# Tuning a minibinder for a Paenibacillus IrrE-like protein

The target is an IrrE N-terminal-like domain-containing protein from Paenibacillus.

Target sequence: MNLNLEQQVNKLLNYLNIHYPHEIDIEAIAYACKAEVFPTSIRSHCIAHPTKIGWSGLYINDQLSLPEWRQTVAHELCHHVLHVASHLEISNLHIQRHEIQAAHFAEYLLVPLHMINHDDIAHINYLDEGIRWIAEEFVVPLDLAKNRWEAWNAQNINA

Starting binder: GVLDLLDQLPPGHVSRDAPAFFKMVIRRFIRSGGRSEVLKEFFRRAAEYVERHPSTAPDLRAVIEALGAGDFERGKALFAEMQ

In silico complex, binder last:
Amino acid sequence: MNLNLEQQVNKLLNYLNIHYPHEIDIEAIAYACKAEVFPTSIRSHCIAHPTKIGWSGLYINDQLSLPEWRQTVAHELCHHVLHVASHLEISNLHIQRHEIQAAHFAEYLLVPLHMINHDDIAHINYLDEGIRWIAEEFVVPLDLAKNRWEAWNAQNINA
Amino acid sequence: GVLDLLDQLPPGHVSRDAPAFFKMVIRRFIRSGGRSEVLKEFFRRAAEYVERHPSTAPDLRAVIEALGAGDFERGKALFAEMQ
Repeated sequence: MNLNLEQQVNKLLNYLNIHYPHEIDIEAIAYACKAEVFPTSIRSHCIAHPTKIGWSGLYINDQLSLPEWRQTVAHELCHHVLHVASHLEISNLHIQRHEIQAAHFAEYLLVPLHMINHDDIAHINYLDEGIRWIAEEFVVPLDLAKNRWEAWNAQNINA
Repeated sequence: GVLDLLDQLPPGHVSRDAPAFFKMVIRRFIRSGGRSEVLKEFFRRAAEYVERHPSTAPDLRAVIEALGAGDFERGKALFAEMQ
């Protein structure tokens, strides 16, 4: 069965029994996926775990705000989750595609659309109000929230 | 759910997310008037969790324990004192 990336993320969340925004603790999710978060002073990256075979270390820049940190951990987790079982050719095109996947993975994991209920947002009539609501409710950067707000509206327009 | 996942973290590890998320859930429960059955169950479990993990959100422990015991008015009052 070939699930798209969003469906795979939703399957992961369901497997972990995560159904509400307050349950999306990114360090705990990473650890459940055999990835441990560490601070670093350089660019965030994913490499083999220093002591645990089959695990990854997610080295996350220590200057990030909490929303940025959550986005970045989810981004690096994608490299672990989707790449651990495959031997990839190293090329700039393949690397760019994986970075695009990681950006989408972070959006899907941190702001699952099924957790955005009509009742919670029924009164929102202004574009930036919905974006800010998502950013606050799911603790994510505004540009990630904007992408999810647009996706949620597009999904609910197309009948 | 999330409390089970948090239990799996290394001993003594303090989730960076947990304090903010506990505050969010407390606010949501208060807005519901303490009537959400899902959140009542969450707080029963959360009270057990903070007892086992006292370094997690220590400022919120008393609030979480009160809500987990079903003492909504006490939990609400304790949370208001922190604001």

All structures and binding outcomes here are computer predictions, not measurements.

## Design 1: G1F/S15H

Problem: Binder G1 grazes target L16 and N17, and binder S15 hydrogen-bonds to target D25. After G1F/S15H, does predicted binding go down?

Solution: Yes, sharply, so the starting binder remains the current lead. The variant cannot be placed reliably. Histidine may be too bulky to replace serine's hydrogen bond, but either substitution could be responsible.

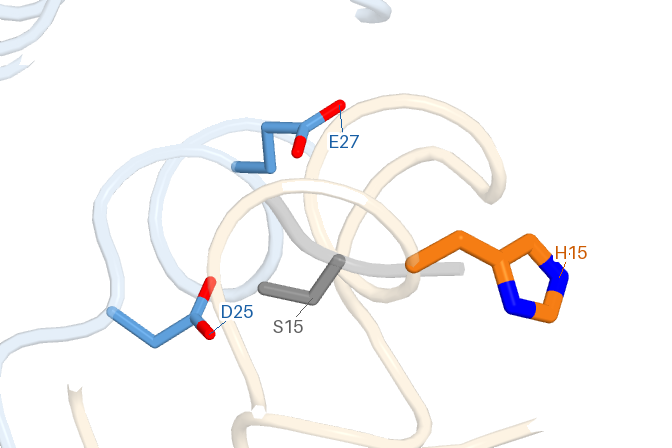
S15H laid onto the earlier pose near target D25 and E27, with the old side chain gray, the new one orange and target residues blue. These views use one predicted model apiece and draw its polar contacts as dashes; the text follows the consensus of the predictions, so the two can differ.

## Design 2: V2A/H13R

Problem: Binder V2 rests against target E23, and binder H13 hydrogen-bonds to target E27. Does V2A/H13R make the binder less effective?

Solution: No, it is predicted to be about equally effective, and the lead stays. Alanine still touches target E23. Arginine forms salt bridges with target E27 and E36 and hydrogen-bonds to the target V37 backbone, yet these additions bring no net gain.

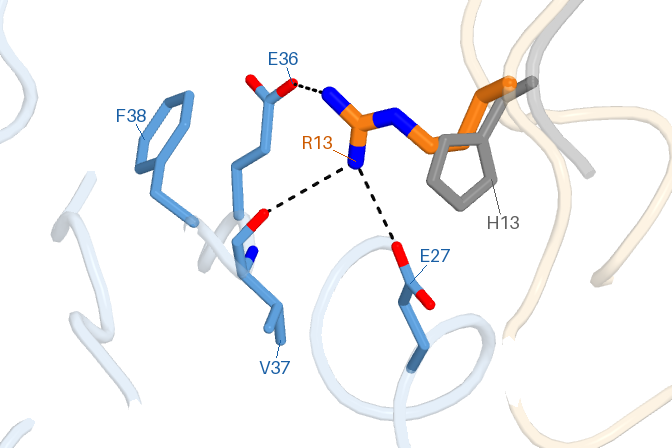
H13R with target E27, E36 and V37.

## Design 3: D17E/M24V

Problem: Binder D17 touches target D25 and W69, salt-bridges target R70 and hydrogen-bonds to the target I26 backbone. Binder M24 touches target E137. Is D17E/M24V better, worse or equivalent?

Solution: It is a far better predicted binder and becomes the current lead. Glutamate keeps those contacts and adds a hydrogen bond to the target E27 backbone, while binder R16 loses its bond to that residue. Valine still meets target E137. Glutamate's extra reach plausibly outweighs repulsion from nearby acids, though neither substitution is tested alone.

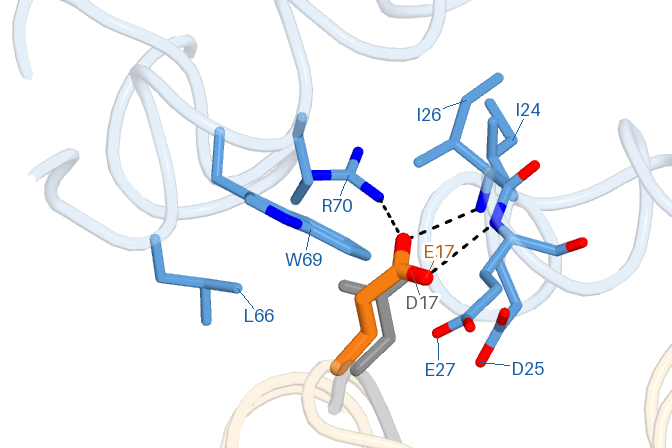
D17E with target D25, I26, E27, W69 and R70.

## Design 4: V25A/F42Y

Problem: Binder V25 and F42 both lie against target H22. Does V25A/F42Y compromise recognition?

Solution: No, predicted recognition improves, and both substitutions carry forward. Both new residues touch target H22, as binder V24 now does. Target E137 gains packing from binder R28 and a salt bridge from binder R31. The smaller alanine may let the second helix settle closer, although tyrosine could also contribute.

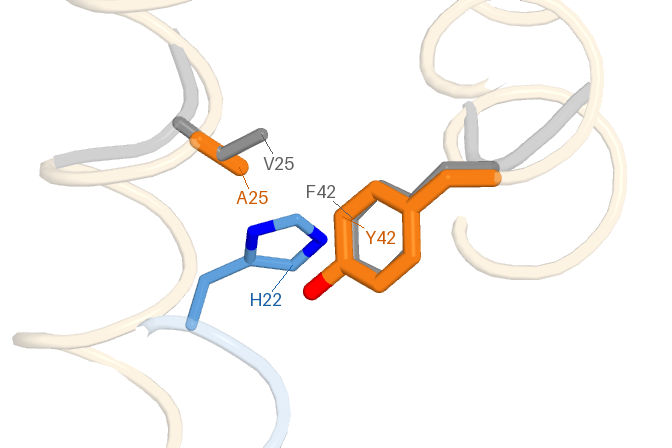
V25A/F42Y with target H22.

## Design 5: V2I/L5V

Problem: In the binder's first helix, V2 touches target E23, and L5 touches target L16 and I18. Does V2I/L5V retain, exceed or fall short of the current lead's binding?

Solution: It is predicted to fall short. Isoleucine adds contacts with target I18 and D25, but valine leaves target L16 and I18 for A28. Losing leucine's reach into that hydrophobic patch is a likely cost.

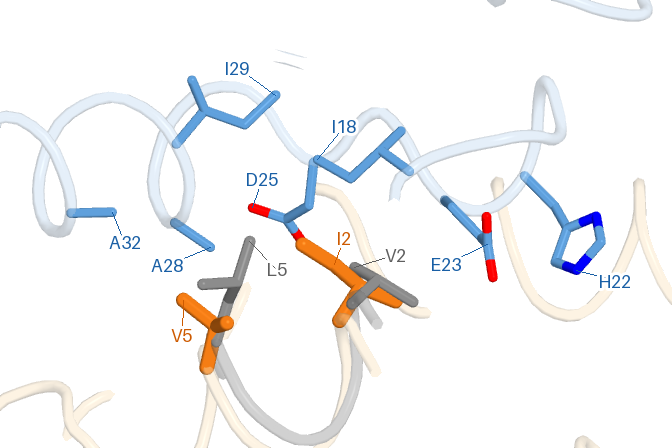
V2I/L5V with target I18, E23, D25 and A28.

## Design 6: L9V/L39M

Problem: Binder loop residue L9 sits against target A28 and Y31, while binder L39 only brushes target H22. Is L9V/L39M tighter or looser than the current lead?

Solution: Looser, by prediction. Valine keeps the same partners and methionine now rests on target H22, so the contacts do not explain the decline.

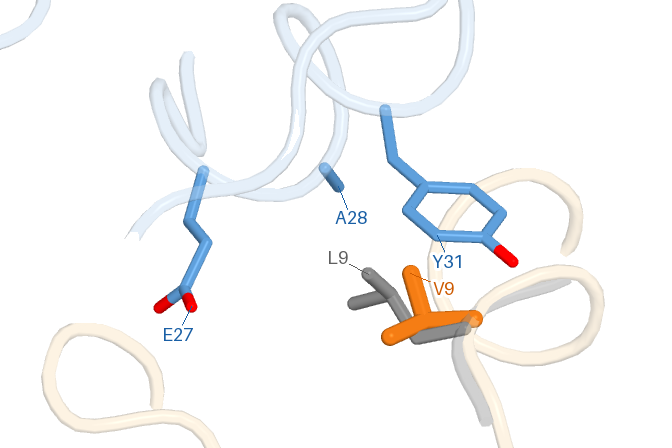
L9V with target E27, A28 and Y31.

## Design 7: V2Y/V24H

Problem: Binder V2 meets target E23, and binder V24 meets target H22 and E137. Does binding drop after V2Y/V24H?

Solution: Yes, predicted binding drops steeply. Tyrosine adds target D25, while histidine gives up target H22 and hydrogen-bonds to the target E136 backbone. Binder L6, F21 and R28 each lose some packing. A polar ring at position 24 may disturb the fit, though tyrosine could share the blame.

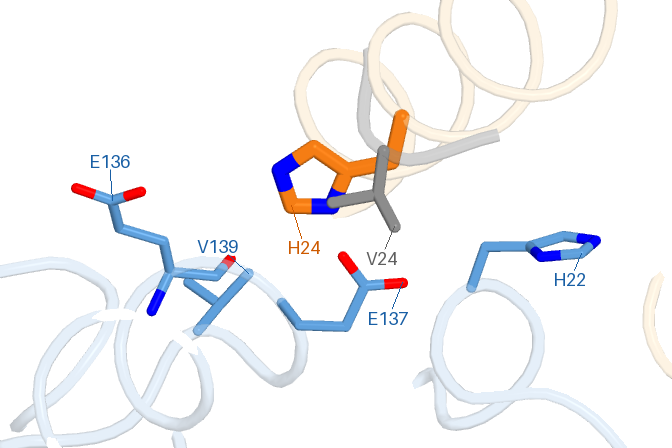
V24H with target H22, E136 and E137.

## Design 8: E17K/V38F

Problem: Binder E17 engages target R70 and the backbone of target I26 and E27. Binder V38 touches target Y20. Does E17K/V38F make the binder less effective?

Solution: Yes, far less effective in the prediction, with no dependable bound arrangement. Lysine probably repels target R70 and cannot accept hydrogen bonds as glutamate does. The phenylalanine's effect cannot be separated out.

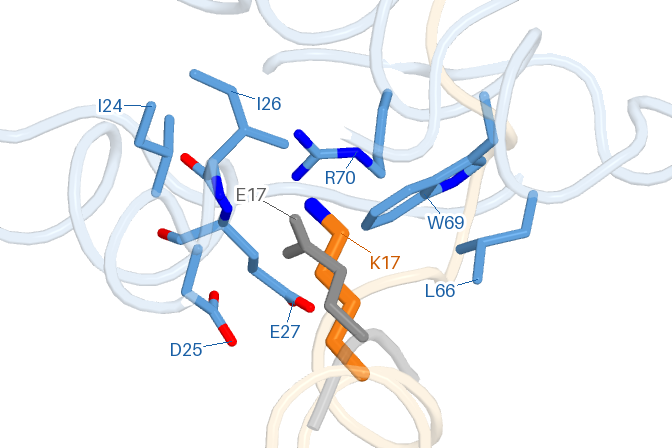
E17K laid onto the earlier pose near target I26, E27 and R70.

## Design 9: L9M/F21L

Problem: Binder L9 touches target A28 and Y31, and binder F21 touches target P21, H22, I24, R70 and V139. Is L9M/F21L better, worse or equivalent?

Solution: It is a better predicted binder and becomes the current lead. Methionine adds target E27, while leucine touches just target H22 and D25. Binder R27 gains a hydrogen bond to the target E136 backbone, and binder H13 loses its bond to target E27. Methionine's reach, reduced crowding at position 21, or both may help.

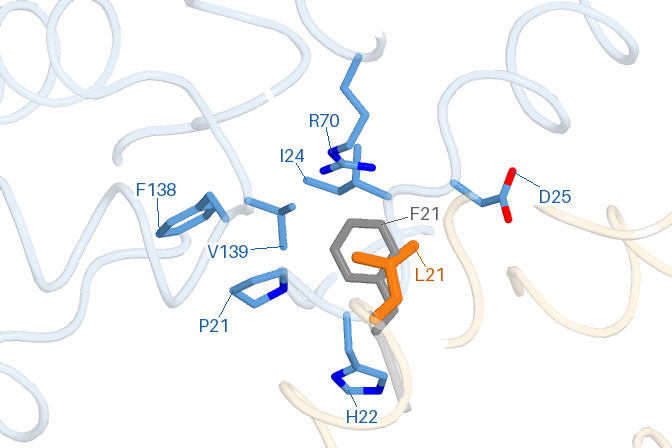
F21L with target P21, H22, I24, D25, R70 and V139.

## Design 10: L5V/H13Q

Problem: Binder L5 contacts target L16 and I18, and binder H13 leans on target E27. Does L5V/H13Q compromise recognition?

Solution: Yes, predicted recognition suffers. Valine meets target A28 and A32 instead, and glutamine hardly reaches target E27. Both designs containing L5V decline, which suggests that leucine's length matters.

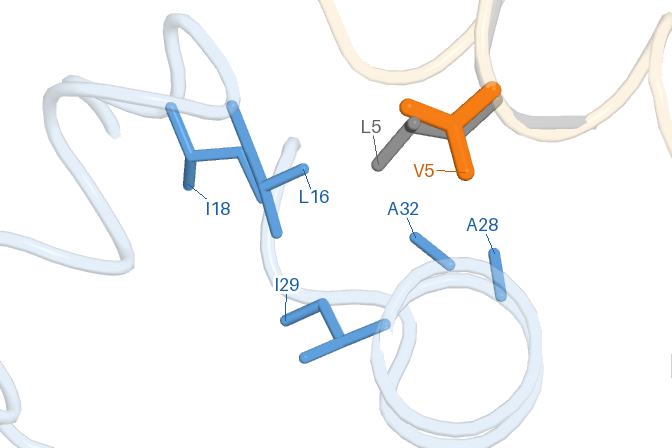
L5V with target L16, I18, A28 and A32.

## Design 11: G1S/L21N

Problem: Binder G1 skims target L16, N17 and E23, and binder L21 touches target H22 and D25. Does G1S/L21N retain, exceed or fall short of the current lead's binding?

Solution: It roughly retains predicted binding, and the lead is unchanged. Serine stays peripheral. Asparagine keeps target H22 and hydrogen-bonds to the target I24 backbone, perhaps compensating for lost packing.

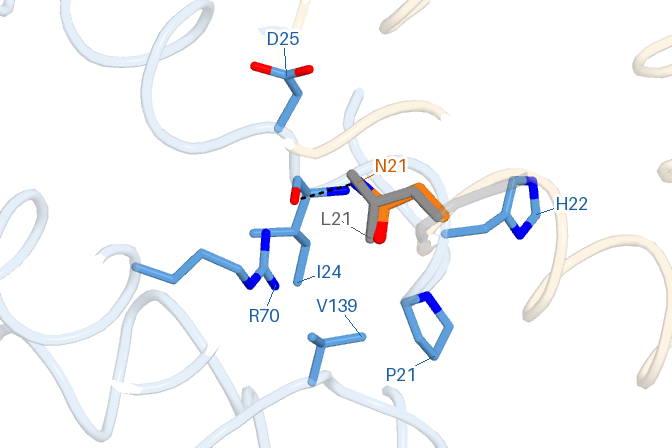
L21N with target H22, I24 and D25.

## Design 12: M9E/V24H

Problem: Binder M9 lies against target E27, A28 and Y31, and binder V24 against target H22 and E137. Is M9E/V24H tighter or looser than the current lead?

Solution: It is predicted to be much looser. Glutamate makes no lasting contact, perhaps repelled by target E27. Histidine touches target H22 and V139 and again bonds to the target E136 backbone. The binder shifts, and its first helix loses contacts with target L16, E23 and A28 as binder V2 moves to target Q8, L12 and V81. Either substitution could drive this.

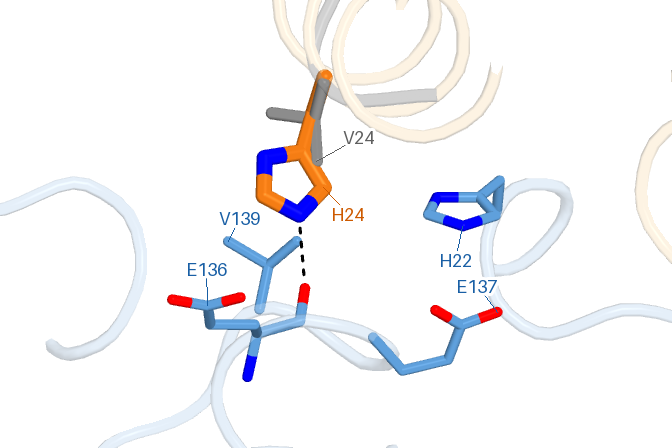
V24H near target H22, E136 and V139, with the old binder laid onto the new pose.

## Design 13: G1N/A25N

Problem: Binder G1 has only glancing contacts, and binder A25 sits against target H22. Does binding fall after G1N/A25N?

Solution: Yes, predicted binding falls. Binder N1 forms a backbone hydrogen bond with target N17, and binder N25 hydrogen-bonds to target H22. However, binder L6 loses target A28, and binder R27 loses its bond to the target E136 backbone. Extra bulk at position 25 may cost more than the new bonds return.

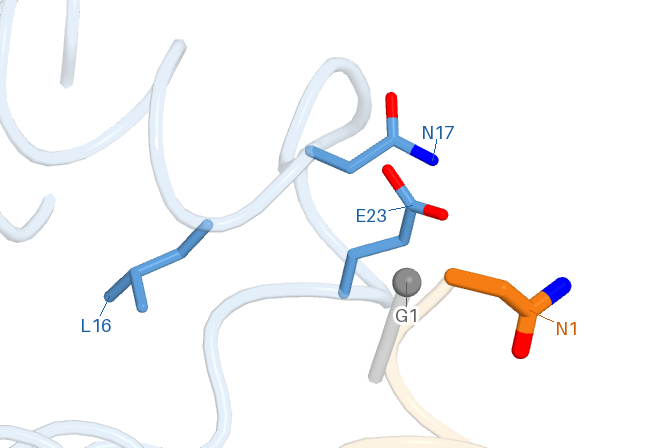
G1N with target L16, N17 and E23.

## Design 14: R16M/E17K

Problem: Binder R16 hydrogen-bonds to the target L64 backbone and lies on target L66 and W69. Binder E17 engages target I26, E27 and R70. Does R16M/E17K make the binder less effective?

Solution: Yes, it is predicted to be far less effective. Methionine finds no stable partner. Lysine touches target L66 and W69 without glutamate's salt bridge or hydrogen bonds, and binder S15 loses its bond to target D25. Dismantling this polar network probably explains the drop.

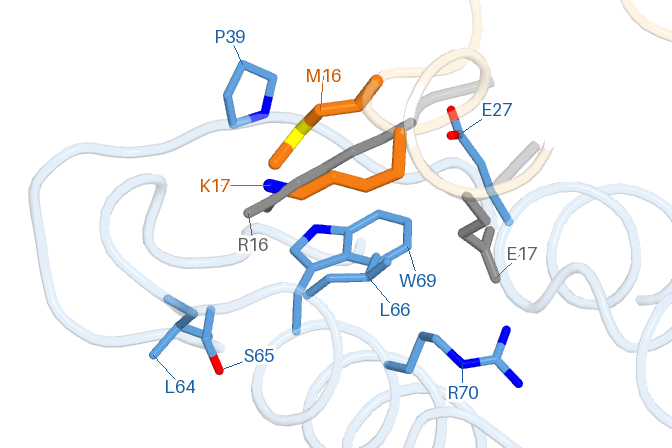
R16M/E17K with target L64, L66, W69 and R70.

## Design 15: V24I/K40R

Problem: Binder V24 touches target H22 and E137, while binder K40 has no persistent target contact. Is V24I/K40R better, worse or equivalent?

Solution: Predicted binding is about equivalent, so the lead stands. Isoleucine keeps valine's partners and arginine stays unengaged, although binder R27 and R28 lose some contact. Position 24 seems to tolerate a slightly larger branched hydrophobic residue.

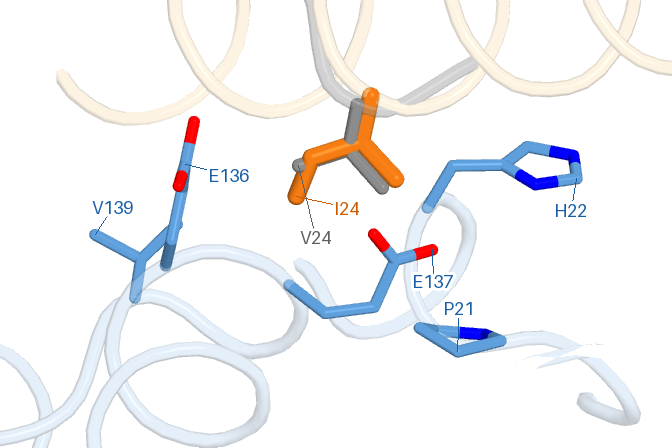
V24I with target H22 and E137.

## What this target wants

The best overall is design 9, which carries L9M/D17E/F21L/M24V/V25A/F42Y and is predicted to bind far better than the start.

Final binder: GVLDLLDQMPPGHVSREAPALFKVAIRRFIRSGGRSEVLKEYFRRAAEYVERHPSTAPDLRAVIEALGAGDFERGKALFAEMQ

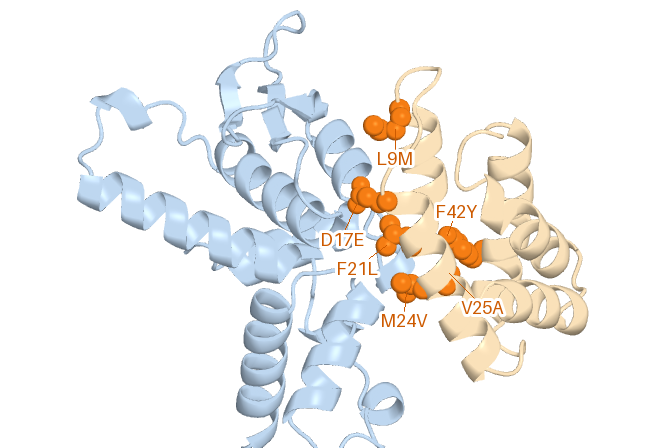
The final complex, with the target pale blue, the binder pale orange and side chains that differ from the start as orange spheres.

Because substitutions come in pairs, individual preferences are inferences. The predictions favor glutamate at binder position 17, reaching target R70 and the backbone of target I26 and E27, supported by binder S15 and R16. They also favor long hydrophobic side chains earlier in the binder: leucine at 5 for target L16 and I18, and methionine at 9 for target A28 and Y31.

Around target H22, the favored binder has leucine or asparagine at 21, valine or isoleucine at 24, alanine at 25 and tyrosine at 42. Binder R27, R28 and R31 complement the acidic patch of target D120, E136 and E137.

The predictions disfavor designs with lysine at binder position 17, histidine at 15 or 24, methionine at 16, glutamate at 9, valine at 5 or 9, or asparagine at 25. Added hydrogen bonds do not reliably improve predicted binding, especially when existing packing is lost.